# Designing a minibinder against RsfS

The target is the ribosomal silencing factor RsfS from Spirochaetia. Its binding site combines aromatic loop residues, largely hydrophobic strands and nearby helices, with several acidic side chains among them.

Target sequence: MTEAKKQNPSLASQRKTQPAVDPEAHELAMEIVEILEEKSAARILAINLEQVNPYFCIFVIASANSMVQLKTLGREVQKRLGHKLVARGLKADDIESGWVIQDFGDVILHLFMPDQRSFYNLERLWGDAPVVYRSQDLETESSAE

The starting minibinder has 63 residues and meets this site mainly through its second helix.

Starting sequence: RRRIDKDELLAFIERRLERGEADAEVLTYLMIASKRWGDDPEARRTIERLMRRFNEIAARLAQ

All structures and binding effects here are predictions from scoring modelled interfaces, not measurements. Each variant is made from, and compared with, the best design so far, called the parent. Mutations always refer to the binder.

## Glu8→Thr

Problem: What does Glu8→Thr do in the first helix?

Solution: It is predicted to diminish binding. Both side chains only graze target Tyr55, so the contacts do not explain the loss.

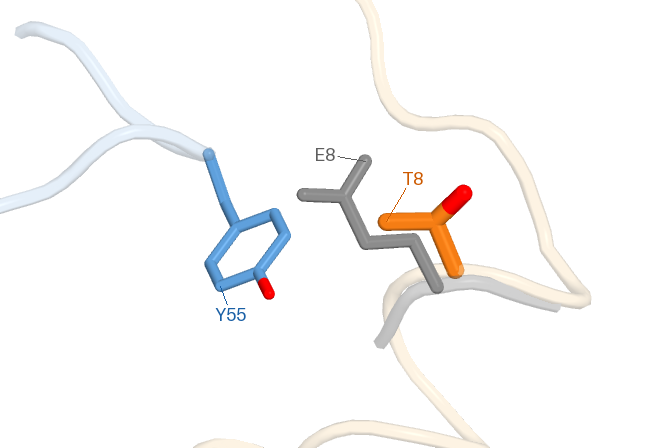
Glu8→Thr beside target Tyr55, with the old side chain gray, the new one orange and the target residue blue. Throughout, dashed lines are the polar contacts of just the one model drawn; the text follows the consensus of the predictions, so the two can differ.

## Tyr29→Met

Problem: How does Tyr29→Met fare in the second helix?

Solution: This variant is a poorer predicted binder. Tyrosine hydrogen-bonds to target Asn53 and lies against Tyr55, Phe56 and Trp126. Methionine keeps only Tyr55 and Phe56. Binder Glu25 picks up a bond to Asn53, but that apparently cannot replace the aromatic ring and its hydroxyl.

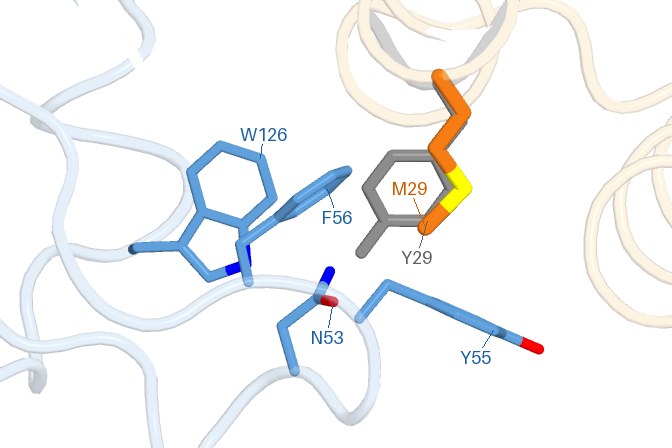
Tyr29→Met with target Asn53, Tyr55, Phe56 and Trp126.

## Leu27→Trp

Problem: What follows from Leu27→Trp in the same helix?

Solution: The variant is inferior by the score. Leucine touches target Trp99 and Tyr120, whereas tryptophan meets only Tyr120, and binder Glu25 loses target Leu125. The bulky ring may fit poorly beside Trp99.

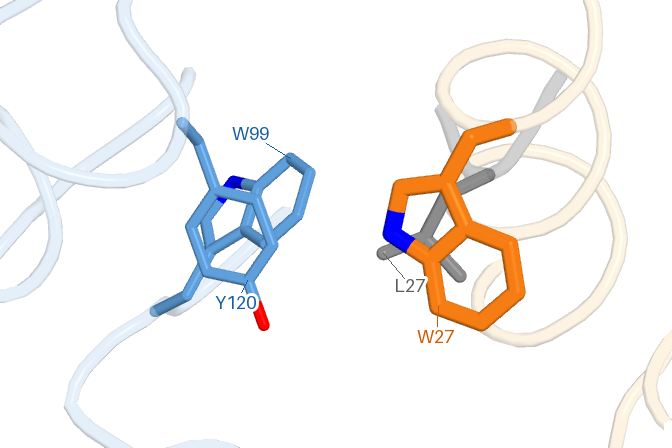
Leu27→Trp with target Trp99 and Tyr120.

## Tyr29→Ser

Problem: How does Tyr29→Ser compare with the parent?

Solution: It is predicted to diminish binding sharply. Serine merely brushes target Phe56, giving up tyrosine's aromatic packing and its bond to Asn53. Methionine costs less, which suggests that filling this space matters more than simply offering a hydroxyl.

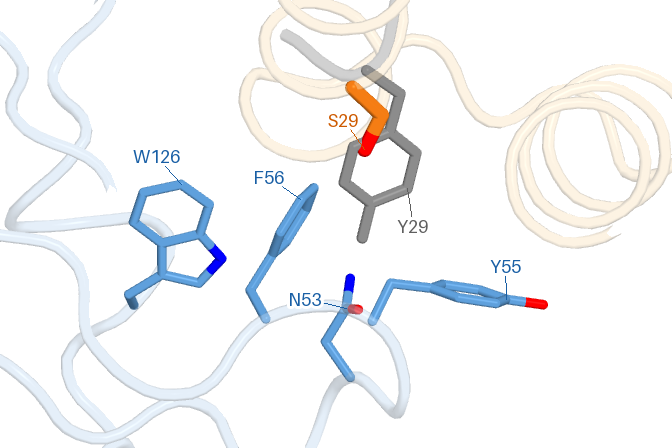
Tyr29→Ser with target Asn53, Tyr55, Phe56 and Trp126.

## Met31→Trp

Problem: What is the effect of Met31→Trp in the second helix?

Solution: A poorer predicted binder results. Both residues rest against target Trp99 and Ile101, so the contacts give no clear cause. A flexible chain may suit this surface better than a rigid ring.

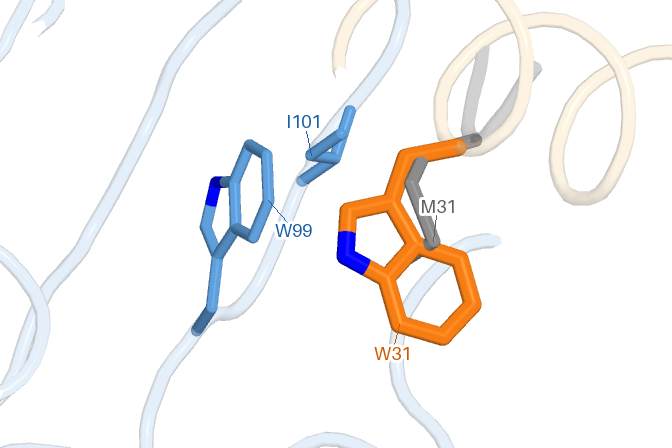
Met31→Trp with target Trp99 and Ile101.

## Glu25→Ile

Problem: What happens with Glu25→Ile, early in the second helix?

Solution: By the score, it is far inferior. Isoleucine keeps glutamate's contacts with target Leu125 and Trp126, while binder Ile32 loses target Phe59. The missing charge or the branched shape could be responsible, but the contacts hardly explain so large a drop.

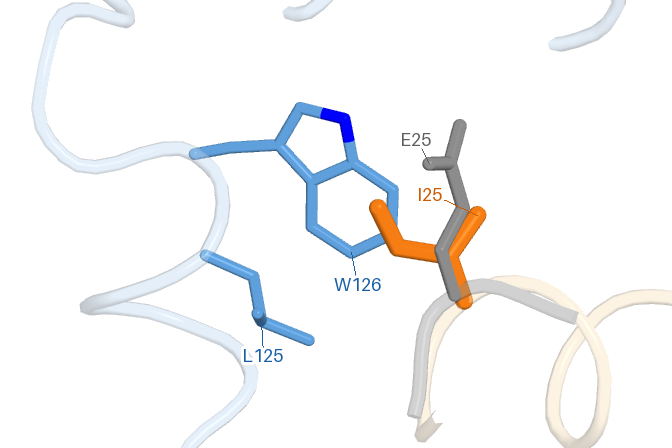
Glu25→Ile with target Leu125 and Trp126.

## Leu9→Phe

Problem: How does Leu9→Phe fare in the first helix?

Solution: It is predicted to boost binding, and this variant becomes the parent. Leucine reaches only target Tyr55, while phenylalanine also reaches Phe56, and binder Arg2 gains target Cys57. Fuller coverage of this aromatic loop seems to outweigh the packing lost by binder Tyr29 and Ile32.

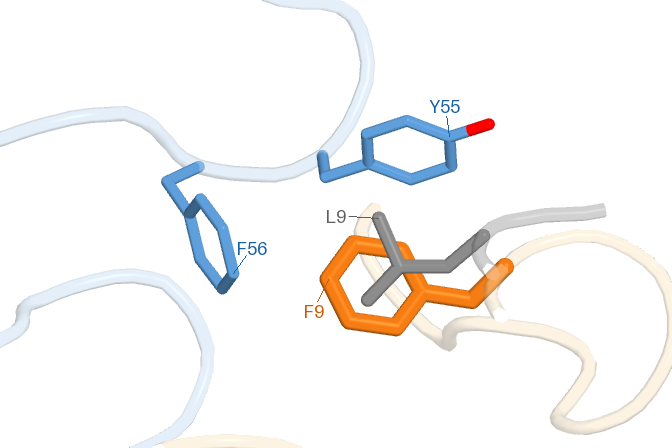
Leu9→Phe with target Tyr55 and Phe56.

## Ile32→Val

Problem: What does Ile32→Val do in the second helix?

Solution: It gives a better predicted binder and is carried forward. Valine keeps target Phe56 but gives up Ile101 and Ile108, while binder Thr28 gains target His110. The smaller side chain may let the helix settle more comfortably.

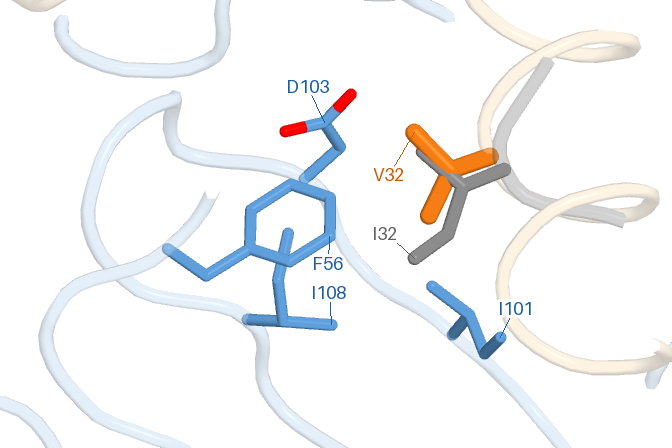
Ile32→Val with target Phe56, Ile101, Asp103 and Ile108.

## Ile4→Met and Val32→Leu

Problem: What comes of pairing Ile4→Met, in the opening loop, with Val32→Leu?

Solution: The pair is predicted to diminish binding greatly. Methionine keeps target Tyr55 but loses Phe56. Leucine extends beyond valine's Phe56 contact to target Ile101, Asp103 and Ile108, yet binder Thr28 loses target His110, and binder Arg2 and Lys35 lose hydrogen bonds. Crowding is plausible, though this variant cannot separate the two mutations.

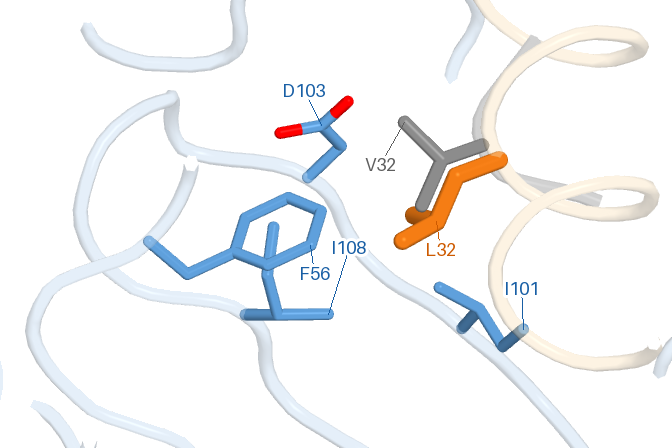
Val32→Leu with target Phe56, Ile101, Asp103 and Ile108.

## Ile4→Met

Problem: What does Ile4→Met do alone?

Solution: It is inferior by the score. Methionine here retains target Tyr55 and Phe56, but the backbone hydrogen bond from binder Arg2 to target Asp106 disappears. The drop is smaller than the pair's, suggesting that Leu32 adds its own penalty there.

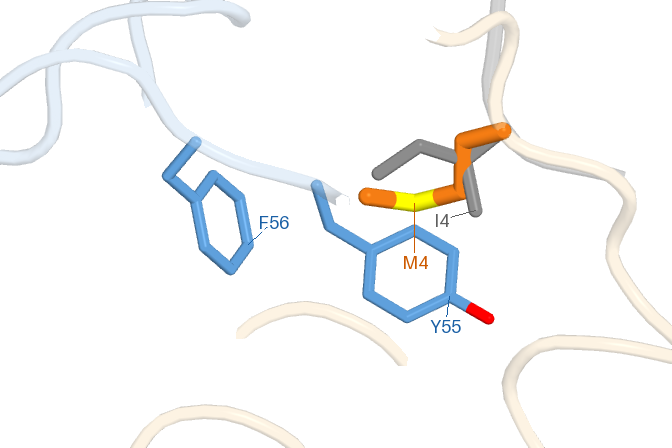
Ile4→Met with target Tyr55 and Phe56.

## Asp5→Thr

Problem: How does the neighboring loop mutation Asp5→Thr fare?

Solution: The variant is a much poorer predicted binder. Neither residue touches the target steadily, yet binder Arg2 loses its bond to target Asp106, and binder Ile4 loses target Phe56. Aspartate may act indirectly by holding the loop in shape.

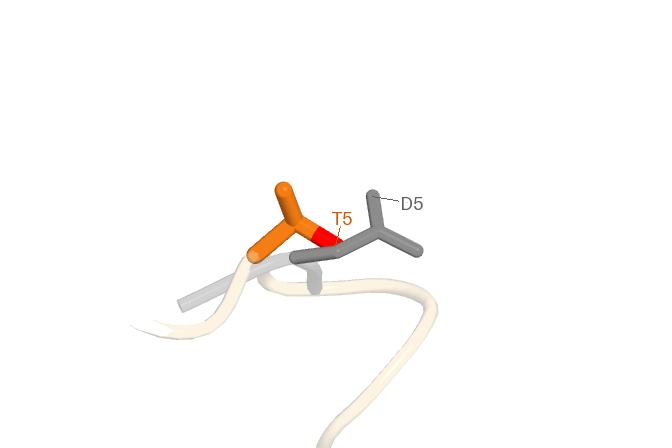
Asp5→Thr, with no target residue near enough to draw.

## Asp23→Asn and Tyr29→Ile

Problem: What happens when Asp23→Asn, in the loop before the second helix, accompanies Tyr29→Ile?

Solution: Together they are far inferior by the score. Asparagine loses aspartate's glancing contact with target Leu125. Isoleucine still meets target Phe56 but cannot make tyrosine's hydrogen bond to Asn53. This agrees with the other Tyr29 replacements, although either mutation could contribute.

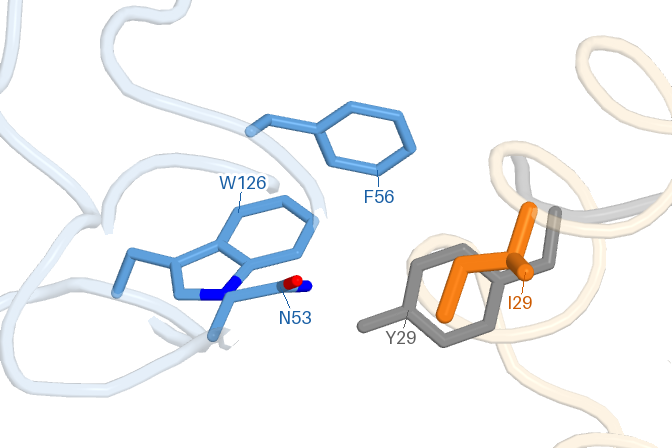
Tyr29→Ile with target Asn53, Phe56 and Trp126.

## Phe12→Tyr and Leu27→Lys

Problem: What comes of combining Phe12→Tyr, in the first helix, with Leu27→Lys?

Solution: The variant is superior by the score and becomes the parent. Tyrosine keeps phenylalanine's contact with target Tyr55, and lysine keeps Trp99 while releasing Tyr120. Binder Ala24 gains target Leu122, and binder Tyr29 regains target Tyr55. Both new residues may preserve useful packing while offering a polar tip to water, but neither can be credited alone.

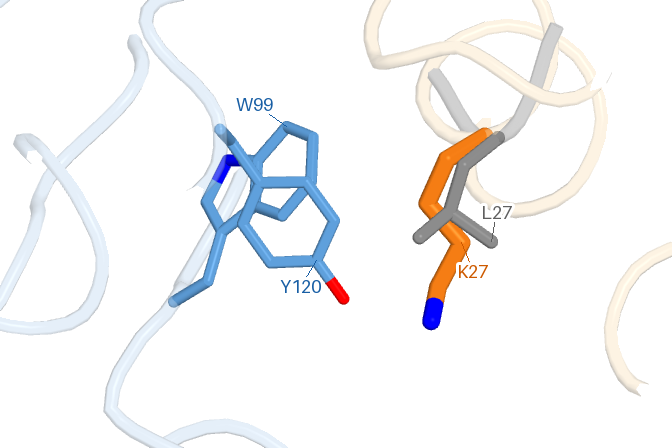
Leu27→Lys with target Trp99 and Tyr120.

## Met31→Arg

Problem: How does Met31→Arg compare with the parent?

Solution: Predicted binding is essentially unchanged, so the parent stays. Arginine keeps target Ile101, forms a salt bridge with Asp94, and trades packing against Trp99 for a hydrogen bond to its backbone. The polar gains may only offset the lost packing and the cost of taking a charge out of water.

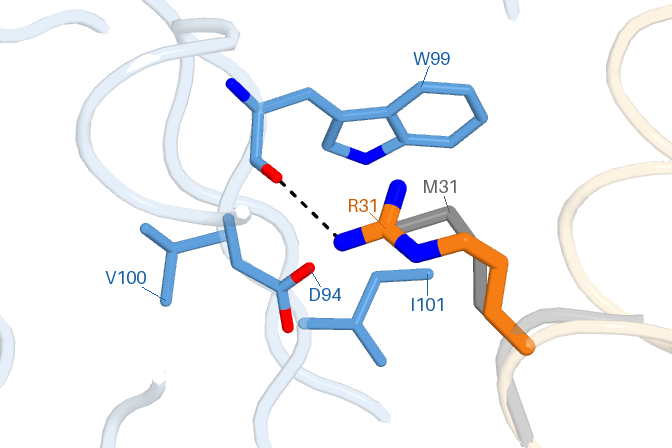
Met31→Arg with target Asp94, Trp99, Val100 and Ile101.

## Met31→Phe and Val32→Asn

Problem: What do Met31→Phe and Val32→Asn do together?

Solution: They are predicted to diminish binding severely. The parent's residues cover target Trp99, Ile101 and Phe56, but the variant cannot be placed reliably, so its contacts are unknown. A rigid ring and a polar amide could each be a poor match for this hydrophobic patch.

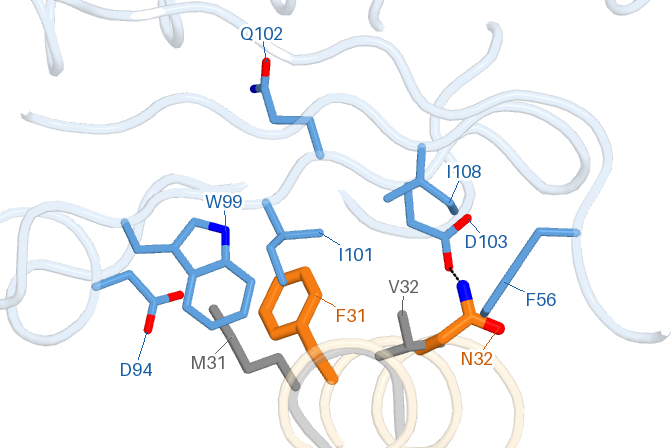
Met31→Phe and Val32→Asn with target residues including Phe56, Trp99, Ile101 and Ile108.

## Phe9→Tyr and Arg36→Lys

Problem: What follows from Phe9→Tyr together with Arg36→Lys in the second helix?

Solution: The result is a poorer predicted binder. Tyrosine retains target Tyr55 and Phe56, and lysine retains the salt bridge to Asp103. Elsewhere, binder Arg2 loses a hydrogen bond to target Pro54, and binder Ile4 loses target Phe56. These shifts may matter, but neither mutation is isolated.

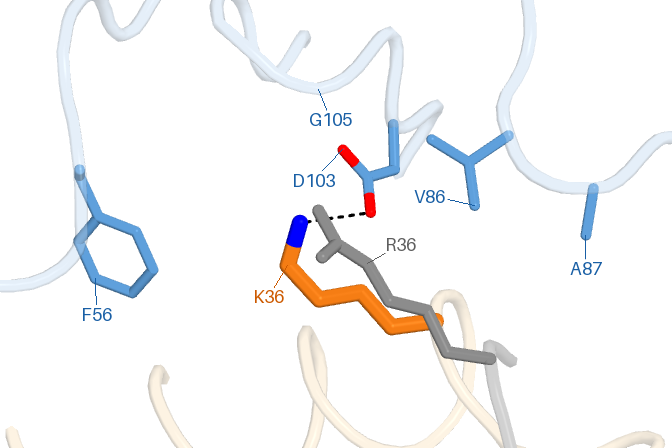
Arg36→Lys with target Phe56, Val86, Ala87, Asp103 and Gly105.

## Phe9→Asp

Problem: What is the effect of Phe9→Asp?

Solution: This variant is far inferior by the score. Where phenylalanine covers target Tyr55 and Phe56, aspartate only skims Tyr55. A short, charged side chain probably leaves these rings without a suitable partner.

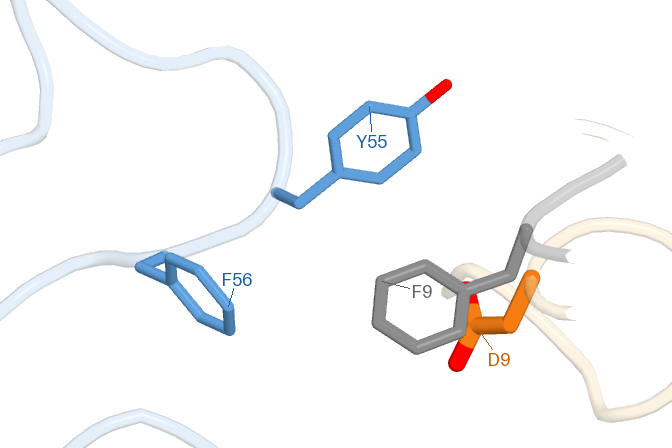
Phe9→Asp with target Tyr55 and Phe56.

## The resulting design

The best design carries Leu9→Phe, Phe12→Tyr, Leu27→Lys and Ile32→Val. It is a far better predicted binder than the start, and its interface is modelled with confidence.

Final sequence: RRRIDKDEFLAYIERRLERGEADAEVKTYLMVASKRWGDDPEARRTIERLMRRFNEIAARLAQ

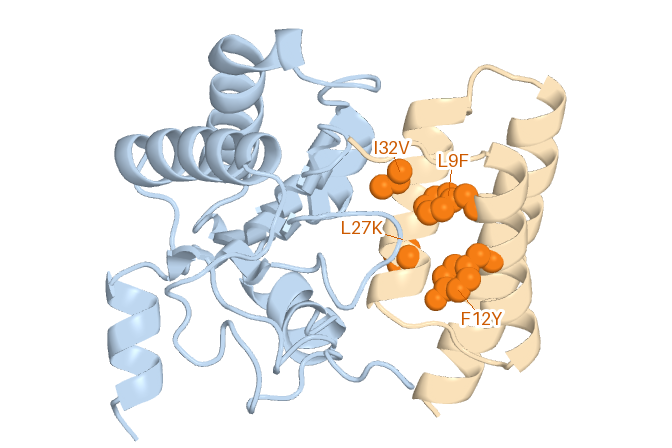
The final complex, with the target pale blue, the binder pale orange and side chains that differ from the start as orange spheres.

## What RsfS wants from a binder

The predictions favor surrounding target Tyr55 and Phe56 with hydrophobic and aromatic side chains: binder Ile4, Phe9, Tyr12 and Tyr29, the last also bonding to target Asn53. Along the second helix, they favor a small hydrophobic valine at 32, flexible methionine or arginine at 31, and a residue at 27 that keeps touching target Trp99. Tyr12 and Lys27 are supported only as a pair.

Around this core, binder Arg1, Arg2 and Arg36 form modelled salt bridges with target Asp106, Glu50 and Asp103, respectively. The predictions also favor keeping binder Glu25 and Asp5, although the latter makes no steady target contact. They disfavor methionine at 4, threonine at 8, aspartate at 9, tryptophan at 27 or 31, nonaromatic residues at 29, and extra bulk at 32, even when that bulk touches more of the target.